# Reading a Nanobody Interface, One Swap at a Time

The target was a UPF0033 domain-containing protein from bacteria, possibly one domain of a longer sequence. The binder was a nanobody of 125 residues. Both chains are numbered sequentially from their first residue as shown, so the nanobody numbers follow no antibody scheme.

Target sequence: MKEIKLVDARGLSCPEPVLMTQNAIKGLARGPVAVLVDTVTSRNNVSRIAERFGWRVRVEDQPDGSYRLVLDK

Starting nanobody: DVQLVESGGGLVQPGGSLRLSCAASGRPLSRYNTGWFRQAPGKAREFVVAILSRGVTEDAVSLEGRFTISRDNAKNTVYLQINSLRPEDTAVYYCASTRGSGRVVYLRPSGFDYWGQGTLVTVSS

Backbone model:
Amino acid sequence: MKEIKLVDARGLSCPEPVLMTQNAIKGLARGPVAVLVDTVTSRNNVSRIAERFGWRVRVEDQPDGSYRLVLDK
Amino acid sequence: DVQLVESGGGLVQPGGSLRLSCAASGRPLSRYNTGWFRQAPGKAREFVVAILSRGVTEDAVSLEGRFTISRDNAKNTVYLQINSLRPEDTAVYYCASTRGSGRVVYLRPSGFDYWGQGTLVTVSS
């Protein structure tokens, strides 16, 4: 786990966080990929699309109210 | 182009603390993703912690929060605070940066364009 891909989707409106996540995981055999979002809607939608593509999702609440989603396969 | 110069390395005892500095010239680091990497003897260079141009910080999970990064835009300098030093933290520490124009960042050596010369941290055992 010495390397990580980070996708910063904070401040973006639907559907951008999902599209960015989908593009970031497309073709990857393994993680980790971290995705930053700042709404419950984005958290839920990103989690759902990642799981649809076979990725496990761990949600880490951030002190500022945003979410860090750790995707792994 | 940005030039990076690390300083602050030295010999410390286990349990001690050290603050490394990465002074930049040429370009403001506020527009760059800046990170710290380290390389122990005989090992690959590994990611430690980064601060993105957008202000987000990201650290290697295995370091248990002992490494804190900060940026002083007025001094165009990035700092690494290392607490509770252990002998396994002995390594050359490198500052690295790359333009922070995108929202996708690769936190590995190949993801950074500019590198300092490194500063040696030795933790006695």

The site centred on a target strand, K5 to D8, with the loop before it (including E3 and I4) and the loop after it (R10 and L12). Helix residue M20 and strand residues L36 and R68 lay nearby. It was a mixed surface, with greasy patches beside charged groups.

The starting nanobody met it with CDR2 and CDR3. In CDR2, L52 packed against target L6, V56 against target R10 and L36, while R54 and E58 formed salt bridges with target D8 and R68. In CDR3, residues 103, 105 and 107 made backbone hydrogen bonds to target D8, L6 and I4, and their neighbours packed around them.

Structures and binding effects here are all computed estimates, and only experiments could confirm them. Each candidate was built on the template, meaning the best-ranked design so far.

## 1. P109Y

The first candidate carried one swap in CDR3, P109Y. For binding to the target, it was predicted to be detrimental, so the template stayed as it was. P109 had no steady contact with the target, and the model could not place Y109 reliably. The contacts therefore don't explain the loss, though the bulkier ring may have fitted poorly.

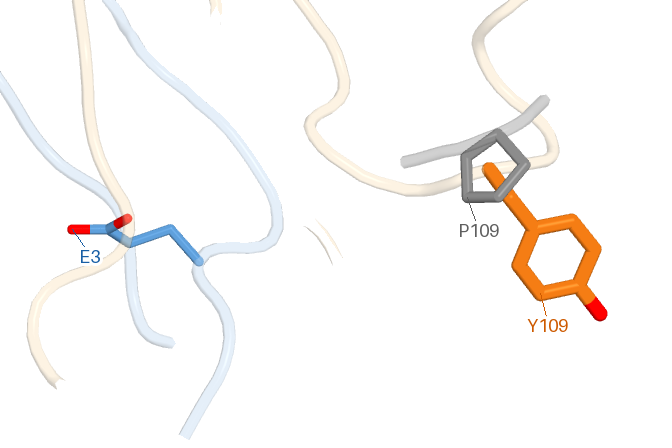
P109Y in close-up, with the old side chain gray, the new one orange and target residue E3 blue. These views use one predicted model apiece and draw its polar contacts as dashes; the text goes by what most predictions agree on, which may be fewer bonds.

## 2. R103S and L107G

This candidate paired two CDR3 swaps, R103S and L107G. The model expected binding to fall sharply, and the template was kept. R103 had hydrogen-bonded through its side chain to the backbone of target D8 and R10, and packed on D8, L12 and M20. L107 had packed on target I4. Both replacements were much smaller, which probably cost contact, but the pair can't be separated and the new pose was uncertain.

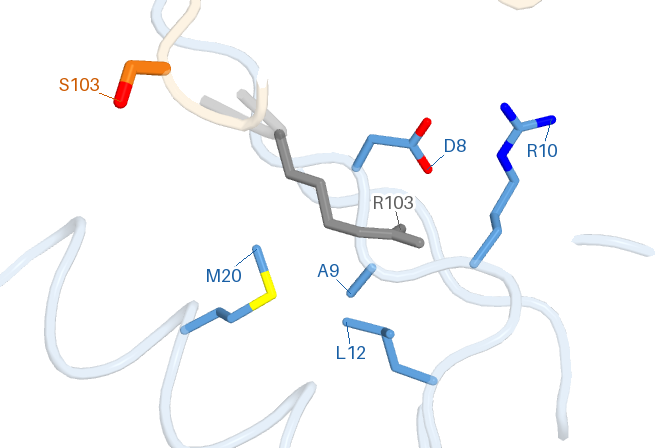
R103S laid onto the earlier design's pose, near target residues D8, A9, R10, L12 and M20.

## 3. V104N

Here a single CDR3 swap, V104N, was introduced. With it, the binder became a much weaker one by prediction, and the template did not change. V104 had packed on target K5, presumably against the aliphatic part of that side chain. N104 had no dependable placement. A likely reason is polarity: asparagine is about as large as valine but gives up its greasy surface.

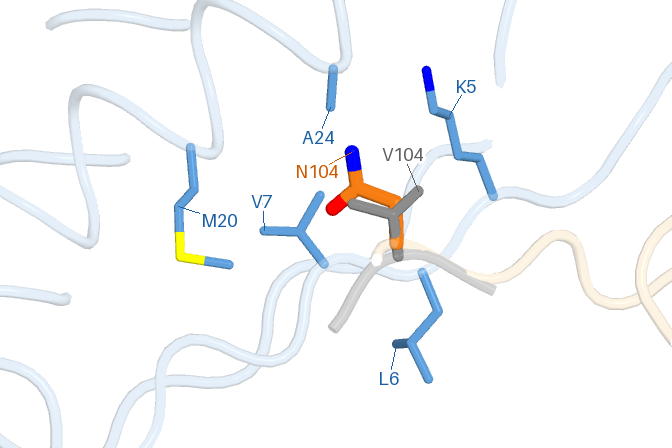
V104N in close-up, with target residues K5, L6, V7, M20 and A24.

## 4. R54Y and R103L

This candidate joined a CDR2 swap, R54Y, to a CDR3 swap, R103L. It would bind the target far worse, probably, and the template was retained. R54 had formed a salt bridge with target D8, though it also sat near the like charge of target R10. R103 had made its side-chain hydrogen bonds to the backbone of D8 and R10. Two positive charges were lost beside acidic D8, a plausible cause, but the pair alone doesn't show which loss mattered more.

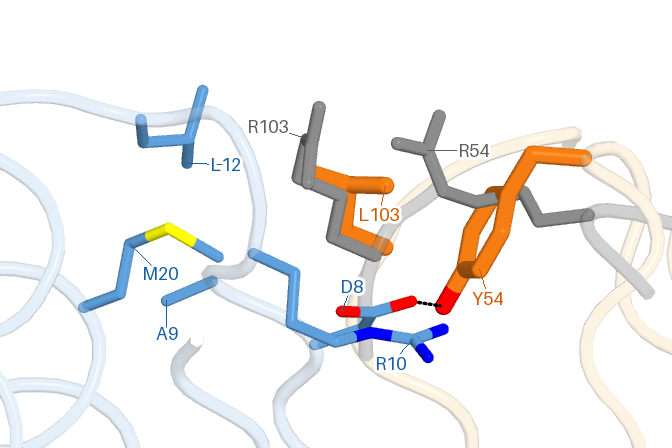
R54Y and R103L in close-up, with target residues D8, A9, R10, L12 and M20.

## 5. R103L

Next came R103L alone on the same template. It was annotated as strongly affinity-reducing, again a prediction, and was not carried forward. This isolated the position: losing R103 was enough for a large predicted drop. Leucine is greasy and could in principle still pack near target L12 and M20, but it can't replace arginine's side-chain hydrogen bonds or its charge near D8. That is the likeliest reason, although the new pose was unreliable.

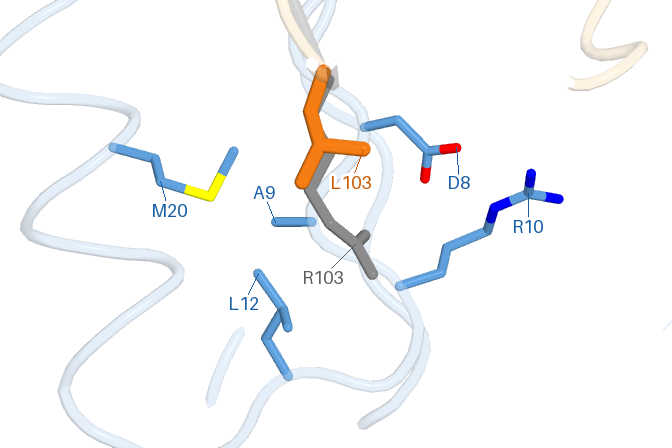
R103L in close-up, with target residues D8, A9, R10, L12 and M20.

## 6. R54K and L107P

This candidate combined R54K in CDR2 with L107P in CDR3. The expected effect on affinity was detrimental, and the template stood. R54K preserved the positive charge facing target D8. L107P altered a residue that packed on target I4 and paired with it backbone to backbone. Proline has no backbone N-H to offer, so L107P may have disturbed that pairing, but the swaps were tested only together and the model settled on no clear pose.

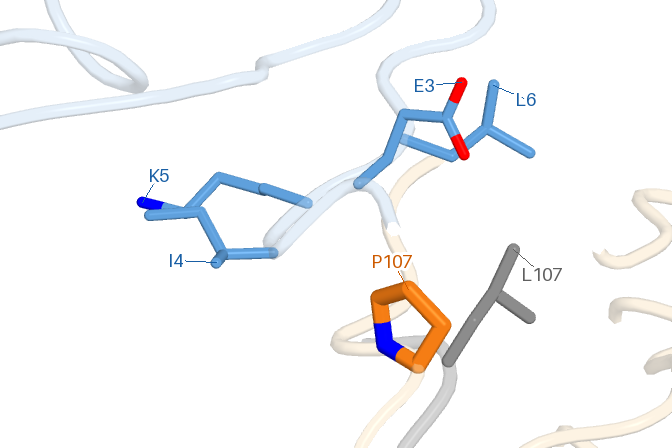
L107P in close-up, with target residues E3, I4, K5 and L6.

## 7. E58V and V105P

E58V in CDR2 was paired with V105P in CDR3. For binding to the target, the pair was predicted to be strongly detrimental, leaving the template unchanged. E58 had formed a salt bridge with target R68; V105 had packed on target L6 and hydrogen-bonded to it through the backbone. Either loss could have contributed: a charge partner at 58, or backbone pairing at 105, where proline again lacks an N-H. The new contacts could not be read with confidence.

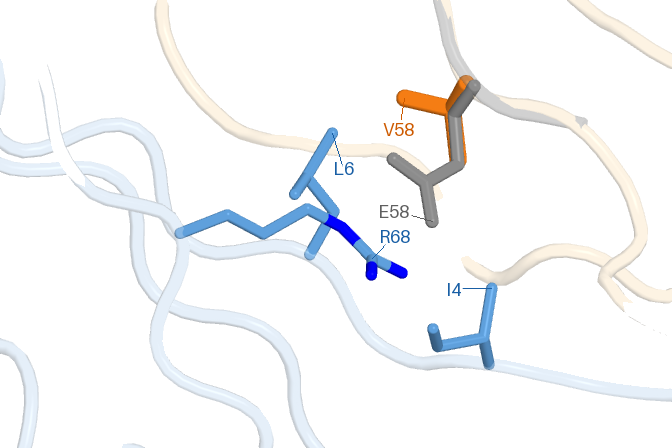
E58V laid onto the earlier design's pose, with target residues I4, L6 and R68.

## 8. R54Y

R54Y was then tried by itself. The model expected binding to fall by a wide margin, so the template was kept. Alongside candidate 5, this showed that each half of candidate 4 was costly alone. Tyrosine is large and can hydrogen-bond, but it carries no positive charge to answer target D8, which probably explains the drop. Its placement remained unclear.

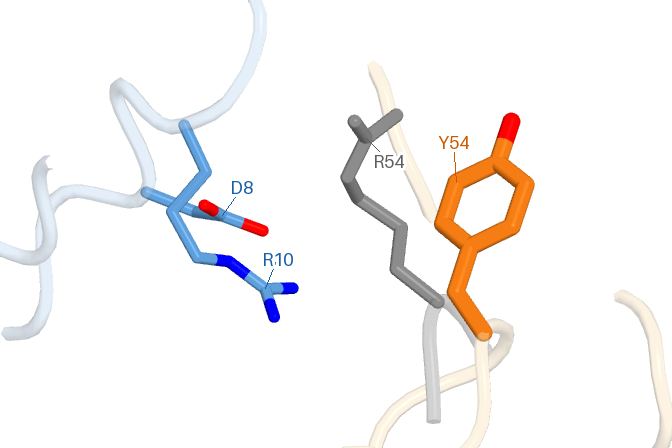
R54Y laid onto the earlier design's pose, near target residues D8 and R10.

## 9. E58Y and R103A

This candidate carried E58Y in CDR2 and R103A in CDR3. Once both were introduced, the binder was predicted to be a weaker one, and neither was kept. The salt bridge from E58 to target R68 was put at risk, and alanine could not supply R103's side-chain hydrogen bonds. The loss at 103 fits the R103L result, but how much E58Y added is unknown.

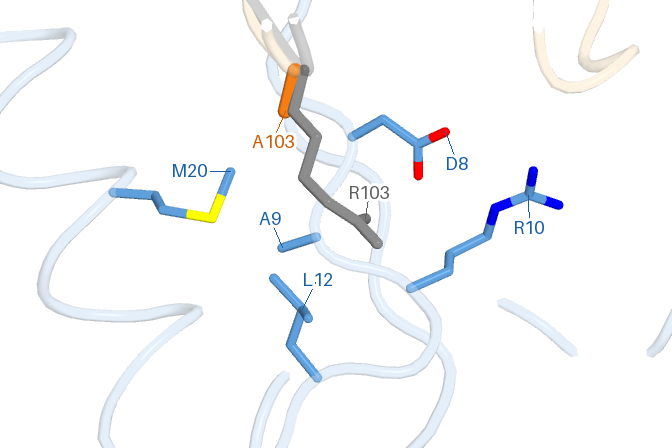
R103A in close-up, with target residues D8, A9, R10, L12 and M20.

## 10. R103I and R108G

Two CDR3 swaps were combined, R103I and R108G. This variant would bind the target much worse, probably, and the template remained. Isoleucine, like leucine, is greasy and uncharged, so the loss of R103's polar contacts is again the likeliest reason. R108 had packed on target E3, and glycine has no side chain with which to do so; its share of the drop can't be judged.

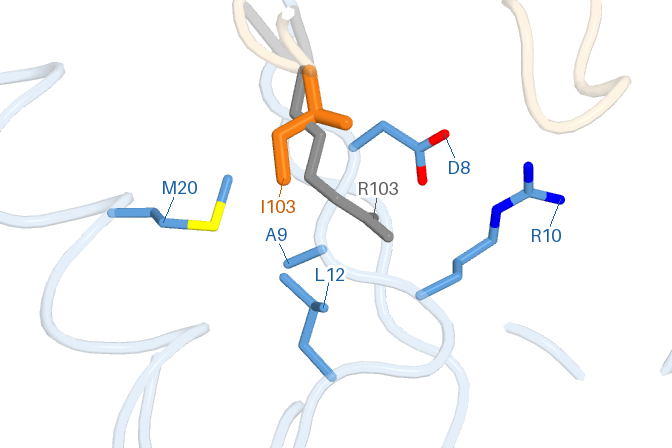
R103I in close-up, with target residues D8, A9, R10, L12 and M20.

## 11. R54A and R103W

This pair was R54A in CDR2 and R103W in CDR3. It was annotated as strongly affinity-reducing, by prediction, and the template held. Alanine removed the positive charge opposite target D8. Tryptophan offered a broad aromatic surface near target L12 and M20, but no charge. Bulk at 103 evidently did not rescue the pair, though the model gave no firm pose to inspect.

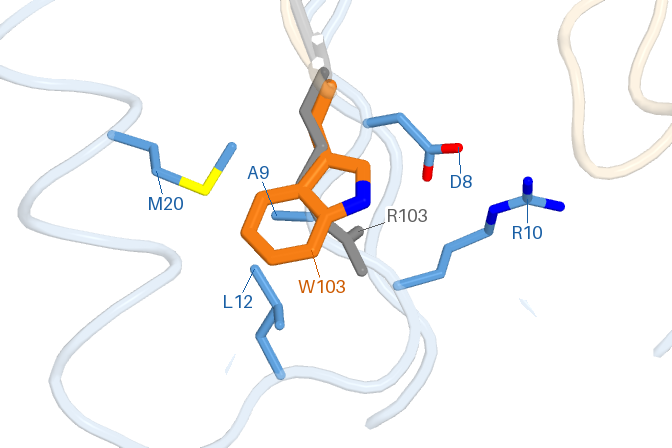
R103W in close-up, with target residues D8, A9, R10, L12 and M20.

## 12. L52I and E58V

Two CDR2 swaps were made together, L52I and E58V. No effect on affinity was expected, and the template was not replaced. I52 kept the packing of L52 on target L6. V58 lost the salt bridge to target R68 but packed on L6 instead. One greasy contact may have roughly offset one charged contact, which suggests that the salt bridge was not indispensable.

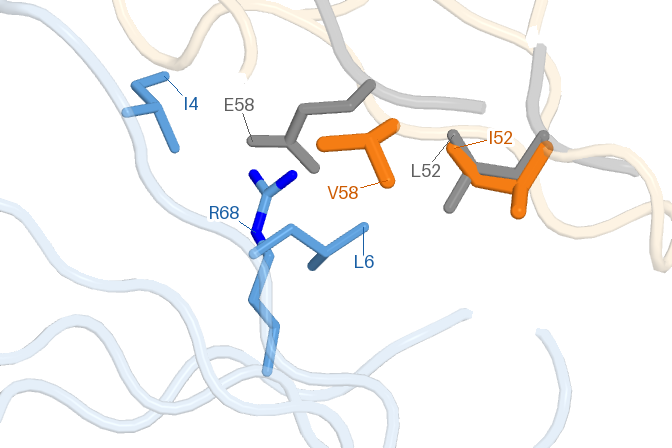
L52I and E58V in close-up, with target residues I4, L6 and R68.

## 13. V105Y

V105Y was a single swap in CDR3. For binding to the target, it was predicted to be neutral, and the template stayed. Y105 kept both the backbone pairing with target L6 and the packing on it. The larger aromatic side chain was apparently tolerated without adding anything measurable in the prediction.

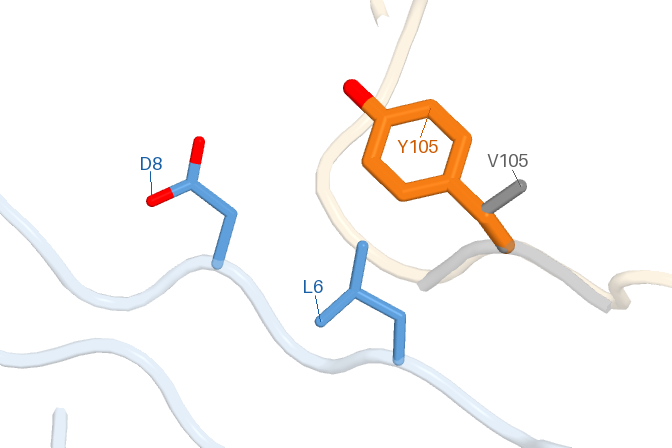
V105Y in close-up, with target residues L6 and D8.

## 14. V105E and Y106I

This candidate joined two neighbouring CDR3 swaps, V105E and Y106I. The model expected binding to fall steeply, and the template was unchanged. V105E put a negative charge where a greasy side chain had packed on target L6, a likely mismatch. Y106I replaced an aromatic ring that had packed on target K5. The two effects can't be divided, and the pose was not trustworthy.

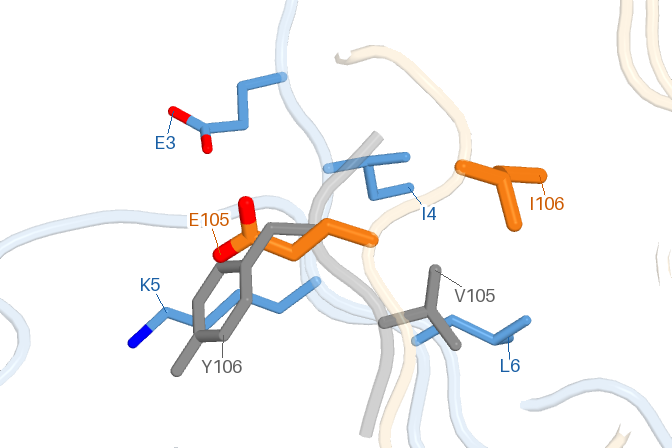
V105E and Y106I in close-up, with target residues E3, I4, K5 and L6.

## 15. E58Y and R103I

E58Y was combined with R103I. With both in place, the binder was predicted to be far weaker, and the template was kept. R103 had again been traded for a greasy residue that could not make its side-chain hydrogen bonds to the backbone of target D8 and R10, the probable main cause. The contribution of E58Y stayed unresolved.

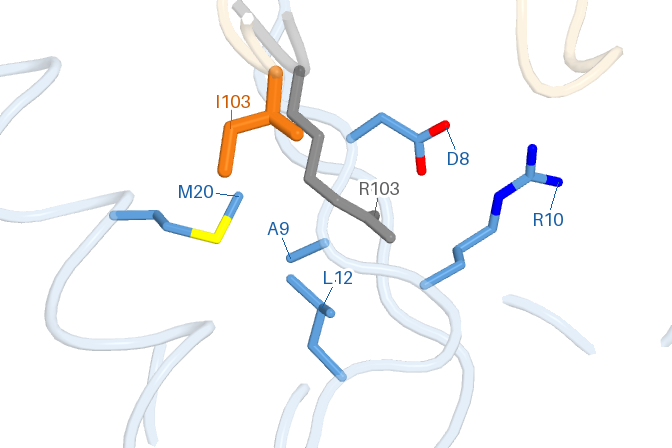
R103I in close-up, with target residues D8, A9, R10, L12 and M20.

## 16. R108P

R108P was a single CDR3 swap. This variant would bind the target far better, probably, and it became the new template. R108 had packed on target E3; P108 packed on target I4 instead. A nonpolar side chain suits a nonpolar neighbour, and proline's rigidity may also have helped. Yet V56 lost its packing on target R10 and Y106 its packing on K5, so the contacts alone don't account for so large a gain.

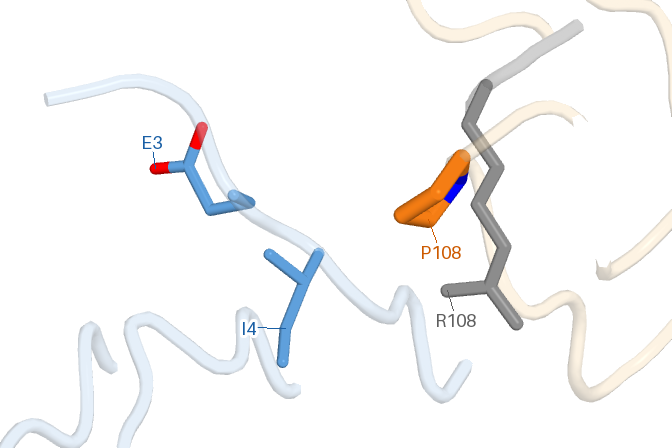
R108P in close-up, with target residues E3 and I4.

## 17. Y106D and P108R

On the new template, Y106D was paired with P108R, which restored the original arginine at 108. The pair was annotated as affinity-reducing, a predicted effect, so P108 was retained. Y106 had come to pack on target I4, whereas D106 made only slight contact with I4 and K5. R108 still packed on I4, and L107 gained packing on K5. Losing the aromatic ring is a plausible cause, as is losing the proline.

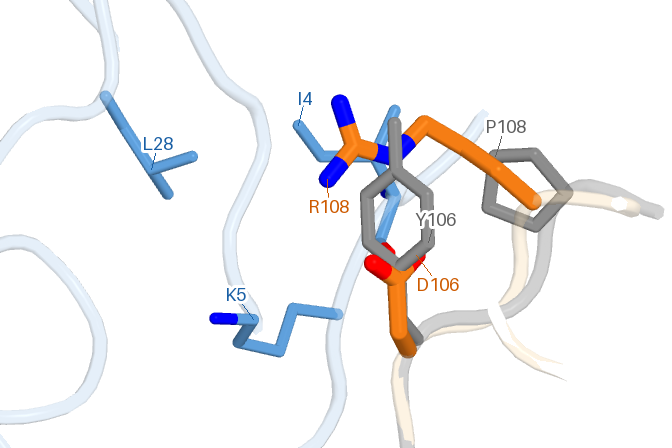
Y106D and P108R in close-up, with target residues I4, K5 and L28.

## 18. S53P and E58P

Two CDR2 prolines were introduced together, S53P and E58P. The expected effect on affinity was strongly beneficial, and both were carried into a new template. Residue 53 had no steady target contact before or after. E58 had bridged to target R68 and packed on L6, but sat near the like charge of target E3; P58 packed on L36 and R68. Removing that repulsion may have helped.

The binder also shifted. E46 now packed on target K2, L52 moved from L6 to D8, and R54 hydrogen-bonded to the backbone of R10, while V104 and Y106 gave up their packing on K5 and I4. The credit belongs to the pair, not to either proline.

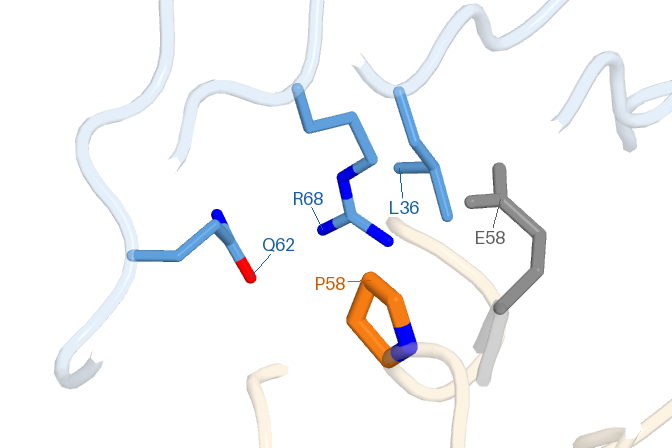
E58P, with the old binder laid onto the new pose, near target residues L36, Q62 and R68.

## 19. R54D

On this template, R54D reversed a charge in CDR2. For binding to the target, it was predicted to be highly detrimental, and R54 was kept. R54 had packed on target R10 and hydrogen-bonded to its backbone; D54 held no steady contact. The pose shifted too, costing E46 its salt bridge and packing with target K2, and V61 its backbone hydrogen bond to E3. Aspartate's shorter side chain probably could not reach as arginine did.

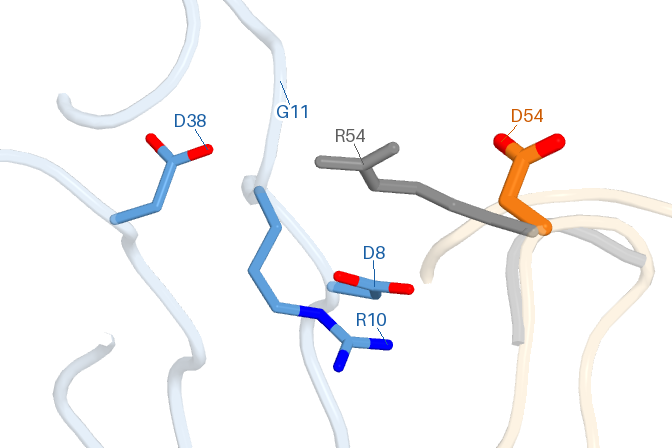
R54D in close-up, with target residues D8, R10, G11 and D38.

## The final design

The best-ranked design was the start plus R108P, S53P and E58P, predicted to bind far better than the starting nanobody.

Final nanobody: DVQLVESGGGLVQPGGSLRLSCAASGRPLSRYNTGWFRQAPGKAREFVVAILPRGVTPDAVSLEGRFTISRDNAKNTVYLQINSLRPEDTAVYYCASTRGSGRVVYLPPSGFDYWGQGTLVTVSS

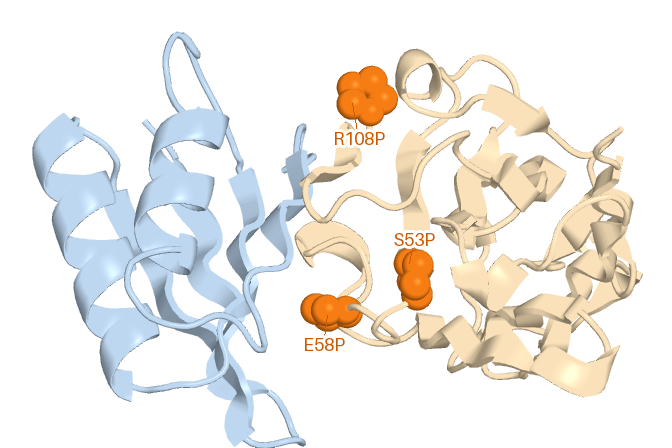
The whole final complex, with the target pale blue, the binder pale orange and the side chains that differ from the start shown as orange spheres.

## What this target wants from a binder

The predictions favor arginine at binder position 103 above all. Its side chain hydrogen-bonds to the backbone of target D8 and R10 and packs on D8, L12 and M20. Leucine alone was costly there, and every combination containing serine, alanine, isoleucine or tryptophan also ranked worse. Arginine is favored at 54 too: tyrosine and aspartate each failed alone, while lysine and alanine were tried only in losing pairs.

Along the strand-facing part of CDR3, the predictions favor greasy or aromatic side chains and intact backbone pairing with target I4, L6 and D8. At 104, valine was preferred to asparagine. At 105, valine and tyrosine ranked alike, while glutamate and proline appeared only in losing pairs. Leucine at 107 and tyrosine at 106 are the safer choices, though their replacements were never tested alone. Proline at 108, facing target I4, had clear support as a single swap; its neighbour P109 is best left in place.

Position 58 was more forgiving. Its salt bridge to target R68 could be given up, and proline there, together with proline at 53, accompanied a large predicted gain. What to avoid is trading away either key arginine, placing polar or charged groups against the greasy strand, and assuming that proline helps everywhere: it was favored at 108, but appeared in losing pairs at 105 and 107.